The target is a tail protein identified in metagenomes, and the sequence may be just one domain of it.

Target sequence: MFYAWDIKLIKGLSEATRQKSVLKLEKGTITKFELVFPSGCCGLVFVHINQALHQVFPKNPGDQLTGNGSTIVSTDEYELKEPPLELEFYGWNTDEIYDHTITVRIQLVPAKEILHRVVGEVMRLTKLKRPT

Starting minibinder: SNKSPAEQAEIDRKMMEAMEEALEQMLDKYGAKLSPNATPHSLFSPEQLAELQAIYEEKFKKKRAQ

In silico complex, binder last:
Amino acid sequence: MFYAWDIKLIKGLSEATRQKSVLKLEKGTITKFELVFPSGCCGLVFVHINQALHQVFPKNPGDQLTGNGSTIVSTDEYELKEPPLELEFYGWNTDEIYDHTITVRIQLVPAKEILHRVVGEVMRLTKLKRPT
Amino acid sequence: SNKSPAEQAEIDRKMMEAMEEALEQMLDKYGAKLSPNATPHSLFSPEQLAELQAIYEEKFKKKRAQ
């Protein structure tokens, strides 16, 4: 499953006035995370991603992602197992002149796809296909 | 055996459902991570696979009785 959002960050804000956007997903494993900072952000736009009460991207609490005409990519696997099946985008734009739109891309393997494959493997590798 | 194709398909469906439920129960019990590359042997020890079999058999028996 491939998810993408465009999130407009309003000029002249700070961490204290940061914007929140809910990234609705599904039960499964995130295999790729991409964060696009368009040219012109100039390191004035900051982002972190949480699940519930803890920071996920970047993993180190209190640190932020930033960029200028660049894409940040993570291939760390992150499992969404328990509700809420969502991430929380937090961003703020300290540019006094321009709003900036940040793109988030998430690749996720649905848990039911993984589970169905493992079920088939267990059934083939054991004597479970002939129940009594 | 003398089961019809439709009867065998229903049995197979109940088997797959029972195994899926048994796997979910085991994943929750042991807090196992369901990675995209997971295999039966990467998720479970031989002892846990035996436990999985026992849970599966119980669940399948219940589904057959319904």

None of these binders has been made or tested; all structures and binding effects are predictions.

## Candidate 1: K33E, L34D, F60L

In the binder's loop, K33 lies against target E79, while L34 touches target I114 and L115 and makes a backbone hydrogen bond to T29. F60, in binder helix 2, has no steady partner.

Together, K33E, L34D and F60L are predicted to weaken binding greatly, and no reliable complex emerges. Plausibly, D34 brings charge into a greasy site while E33 repels target E79. Changes carry forward only when they beat the running best, so the starting design stays.

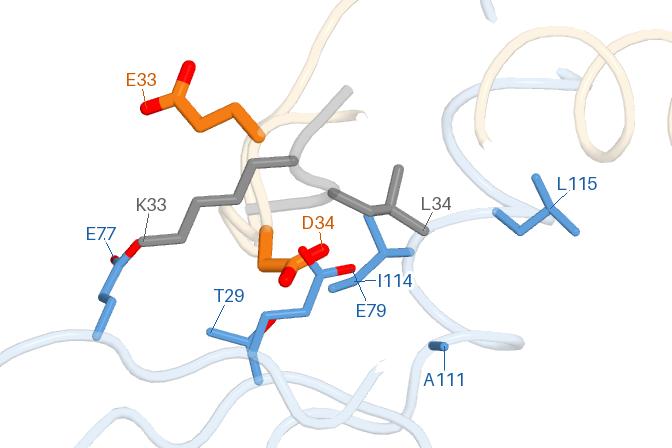
L34D and K33E overlaid on the earlier pose near target T29, E79, I114 and L115, with old side chains gray, new ones orange and target residues blue. Throughout, dashed lines are the polar contacts of just the one model drawn; the description keeps to bonds found in a majority of the models.

## Candidate 2: K33P, L43F

Both changes fall in the binder's loop, where K33 meets target E79 and L43 meets target V118.

With K33P and L43F, modelled binding drops sharply. The new residues only graze those partners, and binder E20 and L23 lose target L115 and V119, respectively. A stiffer backbone or a bulkier ring may unseat the loop and disturb the neighboring helix.

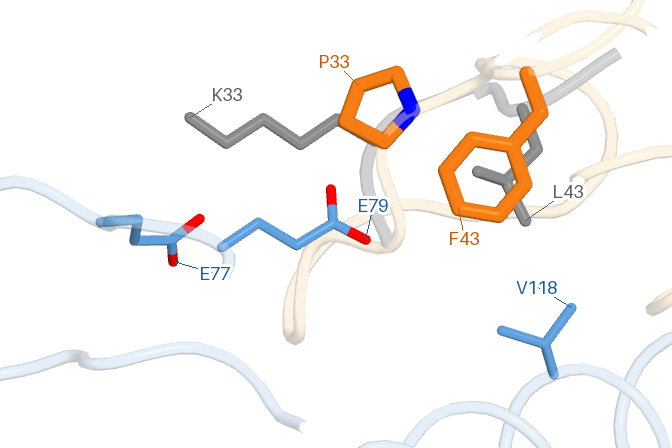
K33P and L43F with target E77, E79 and V118.

## Candidate 3: A38Y, Y56L

Binder A38, in the loop, hydrogen-bonds through its backbone to target R117. Y56, in helix 2, rests on target L128.

Introducing A38Y and Y56L greatly lowers predicted affinity. The binder finds no dependable placement, leaving no contacts to interpret. Tyrosine may be too large for alanine's place, though Y56L could also contribute.

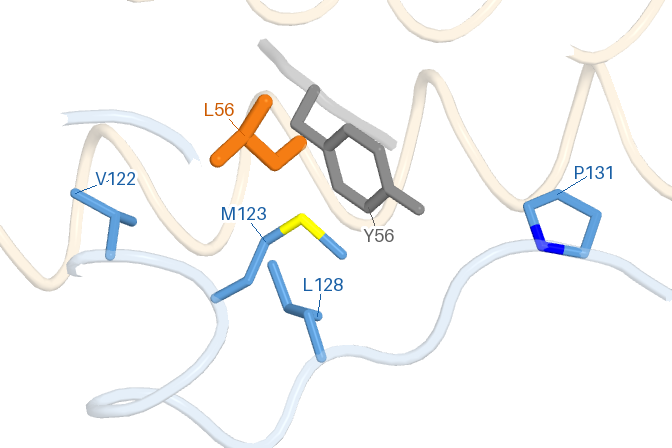
Y56L with target V122, M123, L128 and P131.

## Candidate 4: E21K, Y56I

E21, in binder helix 1, has no lasting target contact. The other change again replaces Y56, the binder ring lying against target L128.

With E21K and Y56I, computed affinity rises far above the running best, and both changes carry forward. K21 still has no steady partner, while I56 meets target V122. Binder D12 and M16 now reach target P131, and binder E20 forms a salt bridge with K112, although binder M15 leaves M123 and M19 leaves V122. The compact isoleucine may let the helices settle differently, but the charge reversal at 21 could also help.

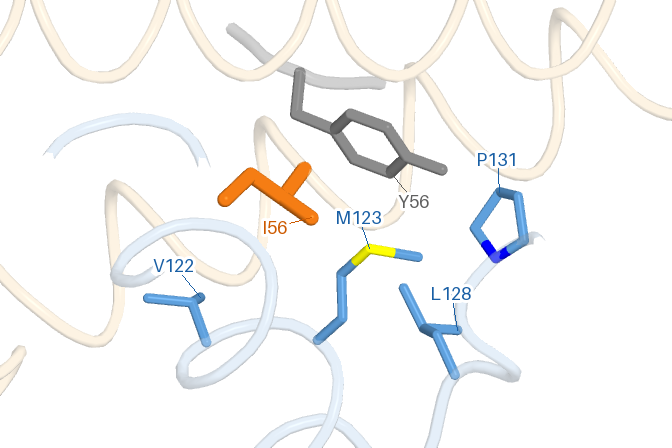
Y56I beside target V122, M123, L128 and P131.

## Candidate 5: Q25R, P36Q, E57R

Binder Q25, in helix 1, makes no steady contact. Loop residue P36 touches target T29, T31, V109 and I114, with a backbone hydrogen bond to R117. E57, in helix 2, touches target T126 and L128.

Q25R, P36Q and E57R likely win on predicted binding, and this candidate becomes the running best. Q36 retains T31 and the R117 bond and adds a hydrogen bond to target E77. R57 keeps only T126, and R25 has no steady partner. The new polar contact may help, as may the added positive charge; their shares cannot be separated.

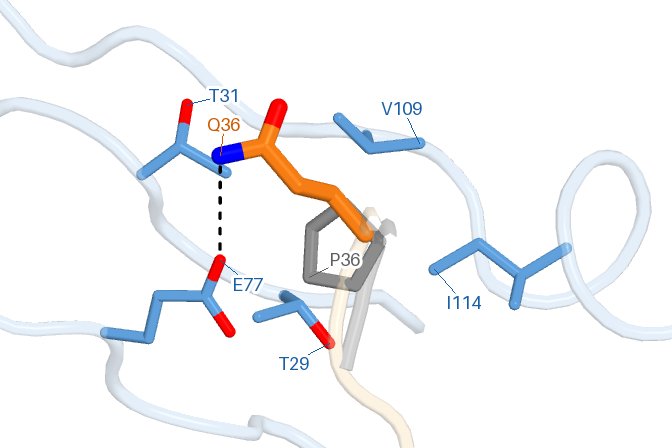
P36Q with target T29, T31, E77, V109 and I114.

## Candidate 6: M19F, E20V, L34I

In binder helix 1, M19 touches target V119 and M123. E20 pairs with target K112, hydrogen-bonds to H116 and lies against L115 and V119. Loop residue L34 contacts target A111, I114 and L115, its backbone bonding to T29 and E79.

M19F, E20V and L34I weaken predicted binding. F19 keeps methionine's partners, but V20 retains only L115, which I34 no longer reaches. Valine cannot replace glutamate's salt bridge or hydrogen bond, a likely part of the cost.

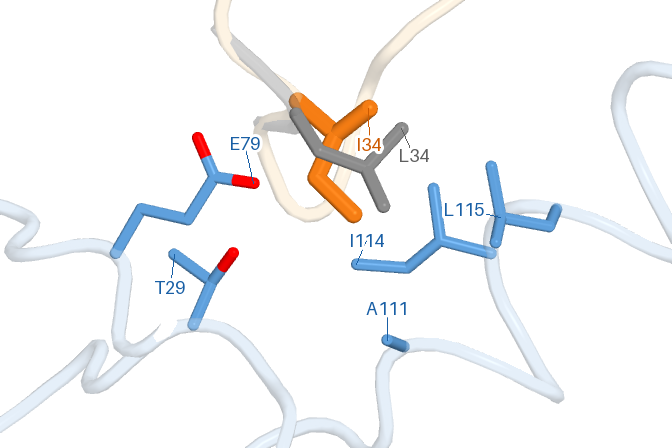
L34I with target T29, E79, A111, I114 and L115.

## Candidate 7: L34I, A38L

Both positions secure the binder's loop: L34 by target T29, E79 and the A111, I114 and L115 patch, and A38 by target R117.

Under L34I and A38L, modelled binding falls steeply. I34 keeps only T29 and I114, and L38 loses the R117 bond. Even a backbone bond depends on the side chains fitting, and these two may shift the loop out of position.

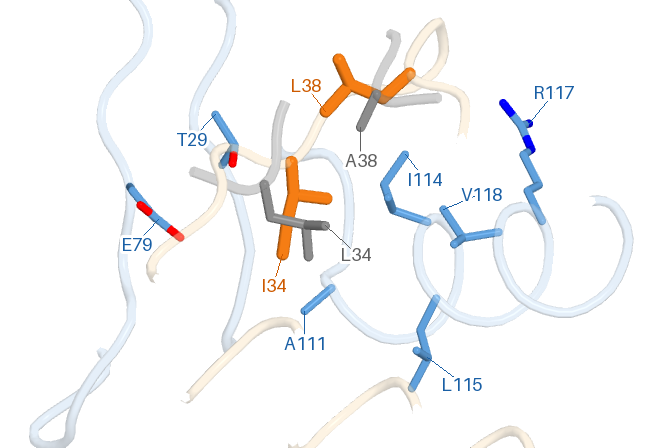
L34I and A38L with target T29, I114, L115 and R117.

## Candidate 8: A38E, R57E

Binder A38 makes the loop's backbone bond to target R117, and R57 touches target T126 from helix 2.

Introducing A38E and R57E lowers the expected affinity. Both contacts survive, so they do not explain the loss. Glutamate might seem a natural partner for target R117, but E38 forms no salt bridge with it.

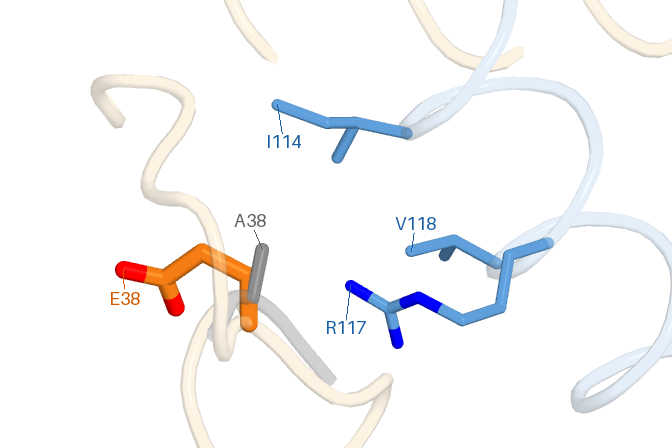
A38E with target I114, R117 and V118.

## Candidate 9: D12N, Q36M, F60M

Binder D12, in helix 1, touches target P131. Q36 touches target T31 and bonds to E77 and R117, while F60 now rests on target M123 and L128.

For D12N, Q36M and F60M, computed affinity is far below the running best. N12 adds a hydrogen bond to target T132's backbone. M36 gains V109 but loses the E77 bond, and M60 trades L128 for P131. Binder M15 and M16 lose P131 and M123, respectively, suggesting that the new contacts come at the expense of helix packing.

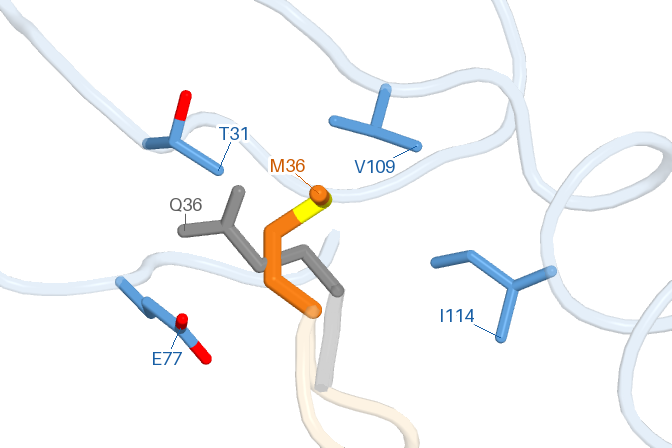
Q36M with target T31, E77, V109 and I114.

## Candidate 10: L23T, Q36L, N37H

Binder L23, in helix 1, sits against target L115, V118 and V119. In the loop, Q36 hydrogen-bonds to target E77, and N37 brushes R117.

Against the running best, L23T, Q36L and N37H likely lose on predicted binding. L36 spreads over target T29, V109 and I114, and H37 takes up a bond to E77. However, T23 loses V118, and binder E20, E24 and D28 lose their salt bridges to target K112, K27 and K81. The smaller, polar threonine may seat helix 1 less well.

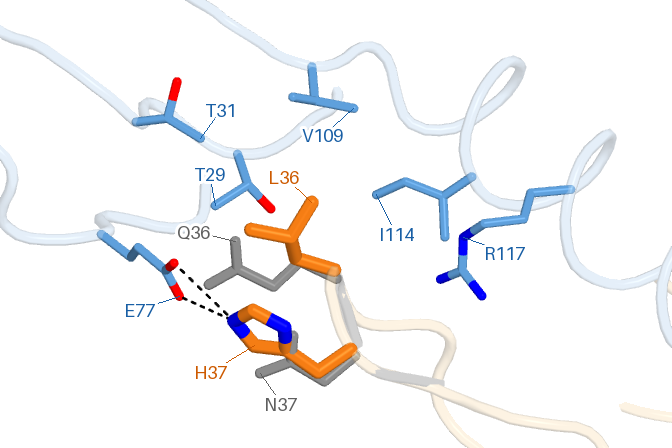
Q36L and N37H with target T29, E77, V109 and I114, the old binder overlaid on the new pose.

## Candidate 11: S35R, N37F, L43I

Along the binder's loop, S35 hydrogen-bonds to target E77, N37 lightly contacts R117, and L43 lies on V118.

S35R, N37F and L43I are predicted to weaken binding severely, leaving no trustworthy pose. Arginine could in principle pair with target E77, but larger residues at 35 and 37 may crowd the loop, and isoleucine may fit V118 less well.

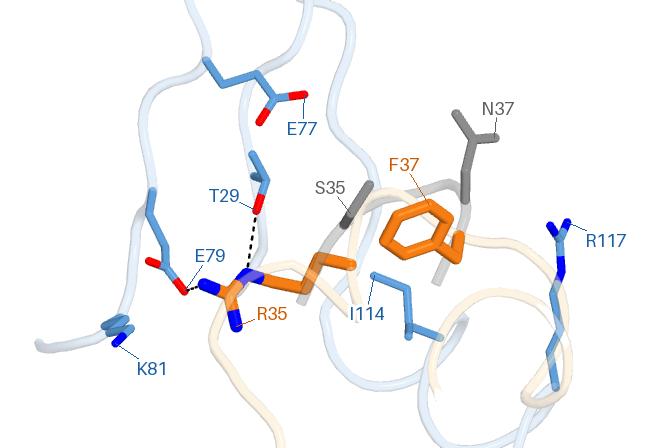
S35R and N37F with target T29, E77, E79 and R117.

## Candidate 12: D28E, A38E, F60L

Binder D28, in helix 1, forms a salt bridge with target K81. A38 bonds to target R117, and F60 covers M123 and L128.

With D28E, A38E and F60L, modelled binding plunges. E38 keeps its backbone bond, but E28 loses the bridge and approaches the like-charged target E82, while L60 only skims M123. Repulsion and thinner packing probably both contribute. Preserving a charge is not enough if a longer side chain puts it in the wrong place.

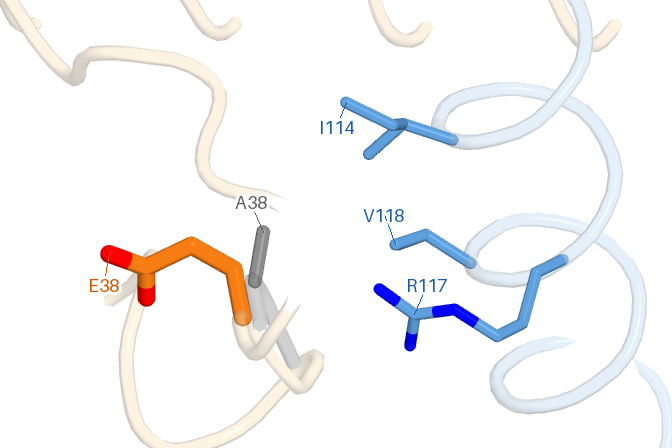
A38E beside target I114, R117 and V118.

## Candidate 13: L34Y, Q36P, F60D

Binder L34 occupies the target's A111, I114 and L115 patch, Q36 bonds to target E77, and F60 contacts M123 and L128.

Introducing L34Y, Q36P and F60D reduces predicted affinity. Y34 keeps its backbone bonds but leaves I114 for E79 and K81. P36 regains its earlier packing, D60 loses M123, and neither 35 nor 36 bonds to E77. Tyrosine may overfill leucine's site, and aspartate is a poor match for nonpolar partners.

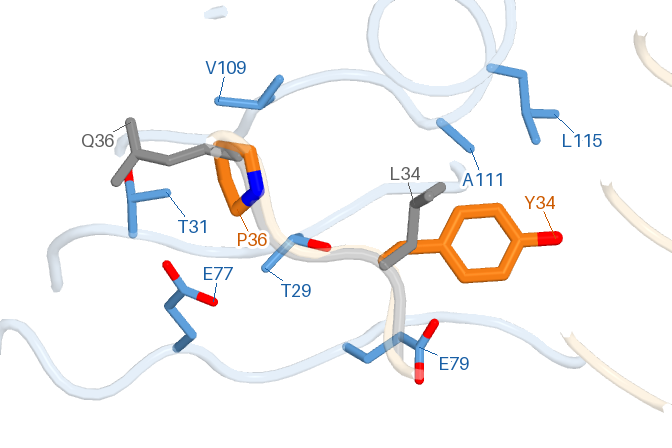
L34Y and Q36P with target T29, E77, E79, A111 and L115.

## Candidate 14: E24Q, L34S, R57Y

Binder E24, in helix 1, pairs with target K27. L34 ties the loop to target T29, E79 and the nonpolar patch, and R57 touches T126.

The candidate with E24Q, L34S and R57Y has much lower computed affinity than the running best. Q24 touches L115 but loses the salt bridge, and Y57 moves to L128. S34 makes only faint contacts, and binder S35 lets go of E77. Serine is probably too small and polar to hold the loop down.

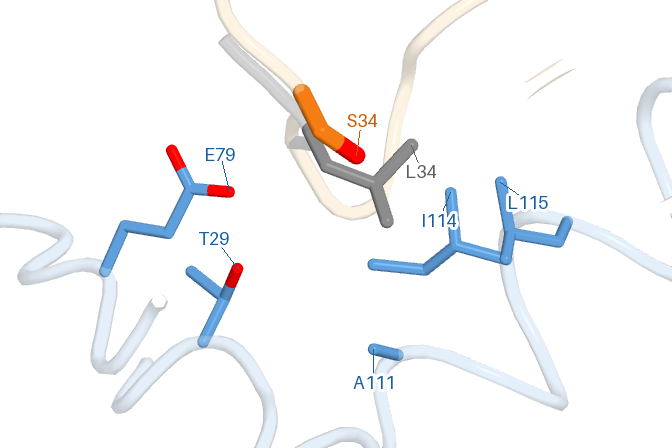
L34S with target T29, E79, A111, I114 and L115.

## Candidate 15: E20L, K33E, P40I

Binder E20 bonds to target K112 and H116, and K33 grazes E79. Loop residue P40 nestles against target V118, E121, V122 and L125.

E20L, K33E and P40I likely lose heavily on predicted binding, with no credible complex to inspect. Any of them could be responsible: L20 cannot make glutamate's polar bonds, E33 puts acid near acid, and I40 lacks proline's backbone constraint.

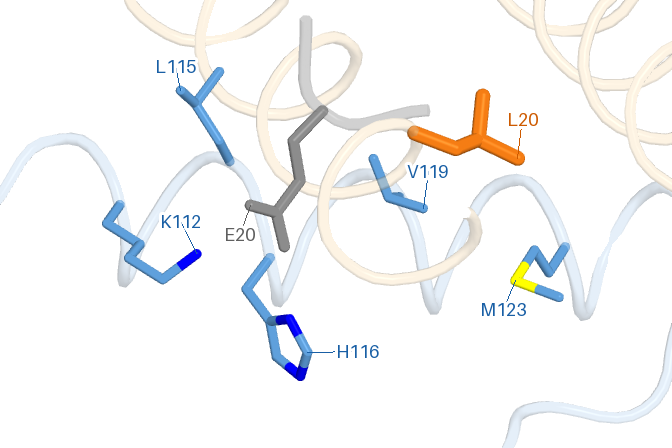
E20L overlaid on the earlier pose, with target K112, L115, H116 and V119.

## Candidate 16: Q36R, F60W

Binder Q36 touches target T31 and bonds to E77 and R117. F60 lies on target M123 and L128.

Q36R and F60W have essentially no effect on predicted binding, so the running best stays. R36 keeps T31 and the backbone bond to R117, but not E77. W60 keeps L128, loses M123 and hydrogen-bonds to target K129's backbone. Either both changes are tolerated or they offset each other, so the bond from 36 to E77 appears dispensable here.

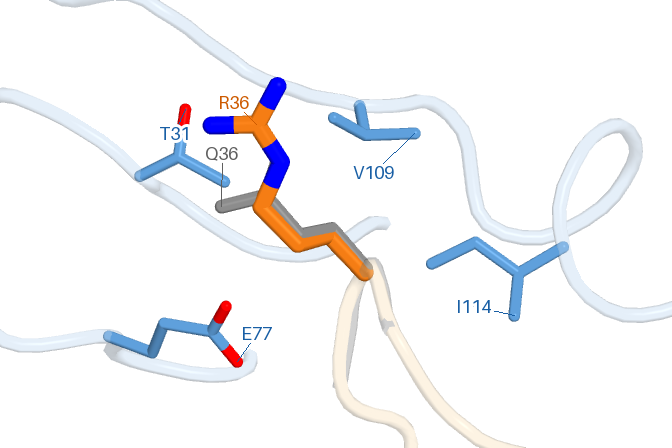
Q36R with target T31, E77, V109 and I114.

## Candidate 17: E20L, P40H, F60Q

Binder E20 engages target K112 and H116, P40 sits by V118, E121, V122 and L125, and F60 meets M123 and L128.

With E20L, P40H and F60Q, modelled binding drops drastically, and the binder's position becomes uncertain. Histidine may not fit proline's snug site, but the nonpolar L20 and polar Q60 also mismatch their surroundings.

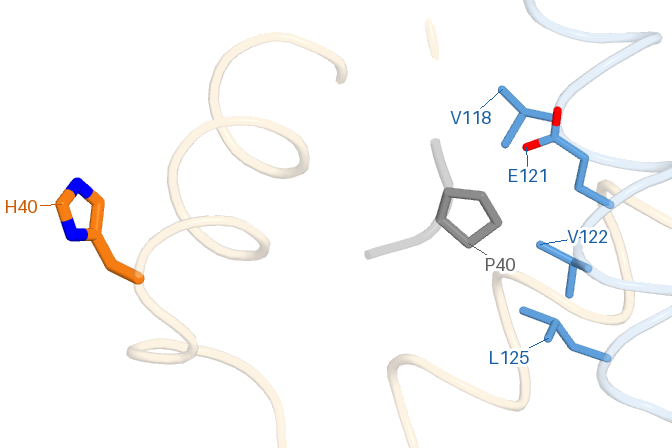
P40H overlaid on the earlier pose, with target V118, E121, V122 and L125.

## Candidate 18: M19L, L34R, N37V

Binder M19 contacts target V119 and M123, L34 rests on A111, I114 and L115, and N37 just reaches R117.

Introducing M19L, L34R and N37V sharply lowers expected affinity. L19 and V37 preserve the old contacts. R34 gains a salt bridge to target E79, but loses A111 and L115 and sits near the positive target K27 and K81. The bridge probably cannot repay the repulsion and lost packing.

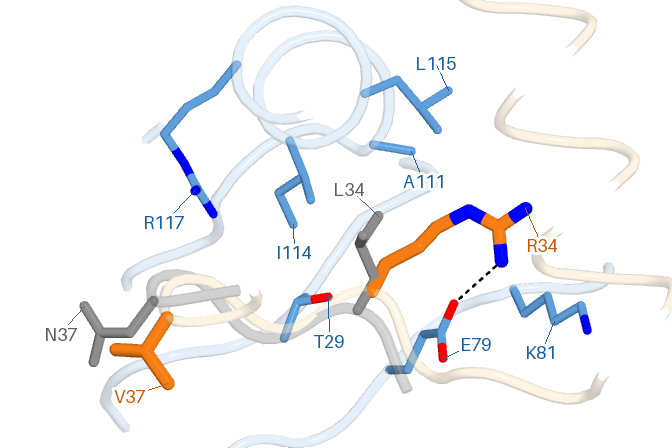
L34R and N37V with target E79, K81, I114 and R117.

## Candidate 19: M16Q, L27Y, P40W

In binder helix 1, M16 touches target V119, M123 and P131, and L27 skims L115. P40 holds the loop against target V118, E121, V122 and L125.

With M16Q, L27Y and P40W, computed affinity falls far below the running best, and no convincing pose remains. Tryptophan may crowd the target's helix and glutamine may suit its greasy face poorly; a cost from Y27 cannot be excluded.

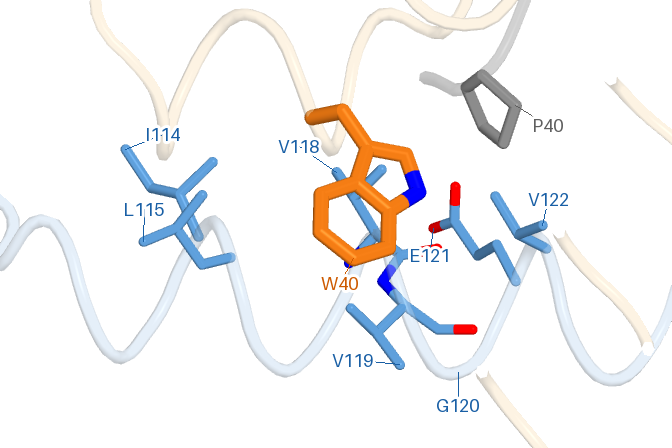
P40W overlaid on the earlier pose, with target V118, E121 and V122.

## What the target wants

The best design overall is candidate 5, carrying E21K, Q25R, P36Q, Y56I and E57R. It has a confidently modelled interface and far better predicted binding than the start.

Final sequence: SNKSPAEQAEIDRKMMEAMEKALERMLDKYGAKLSQNATPHSLFSPEQLAELQAIIREKFKKKRAQ

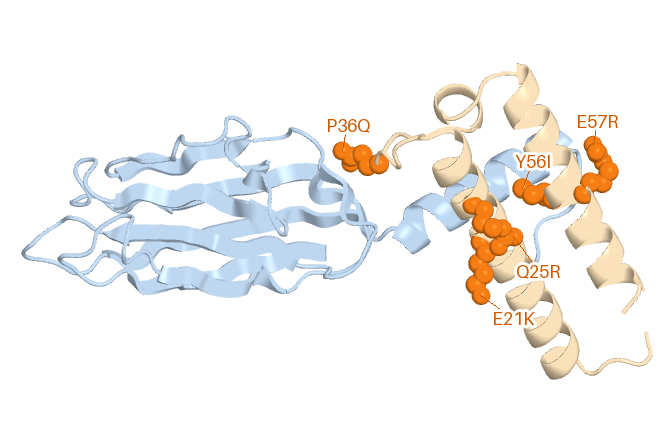
The final complex, with the target pale blue, the binder pale orange and side chains that differ from the start as orange spheres.

Because changes came in groups, preferences at single positions are inferences. The predictions favor nonpolar side chains along the target's helical face: binder M16, M19 and L23 around target L115, V118, V119 and M123, binder L43 on V118, and binder L52 and I56 on V122. At binder position 60, a large aromatic residue seems best suited to target L128.

In the binder's loop, they favor leucine at 34, a small residue at 38 and proline at 40; every candidate replacing one of these fares worse. The loop's backbone bonds to target T29, E79 and R117 appear worth preserving, as does binder S35's bond to E77. Position 36 looks more flexible, with glutamine in the best design and arginine in a comparable one.

Around this core, the predictions favor well-placed acids: binder E20, E24 and D28 opposite target K112, K27 and K81. They argue against making position 20 nonpolar, lengthening 28, adding bulk at 38 or 40, or putting a charge at 34, even one that gains a salt bridge.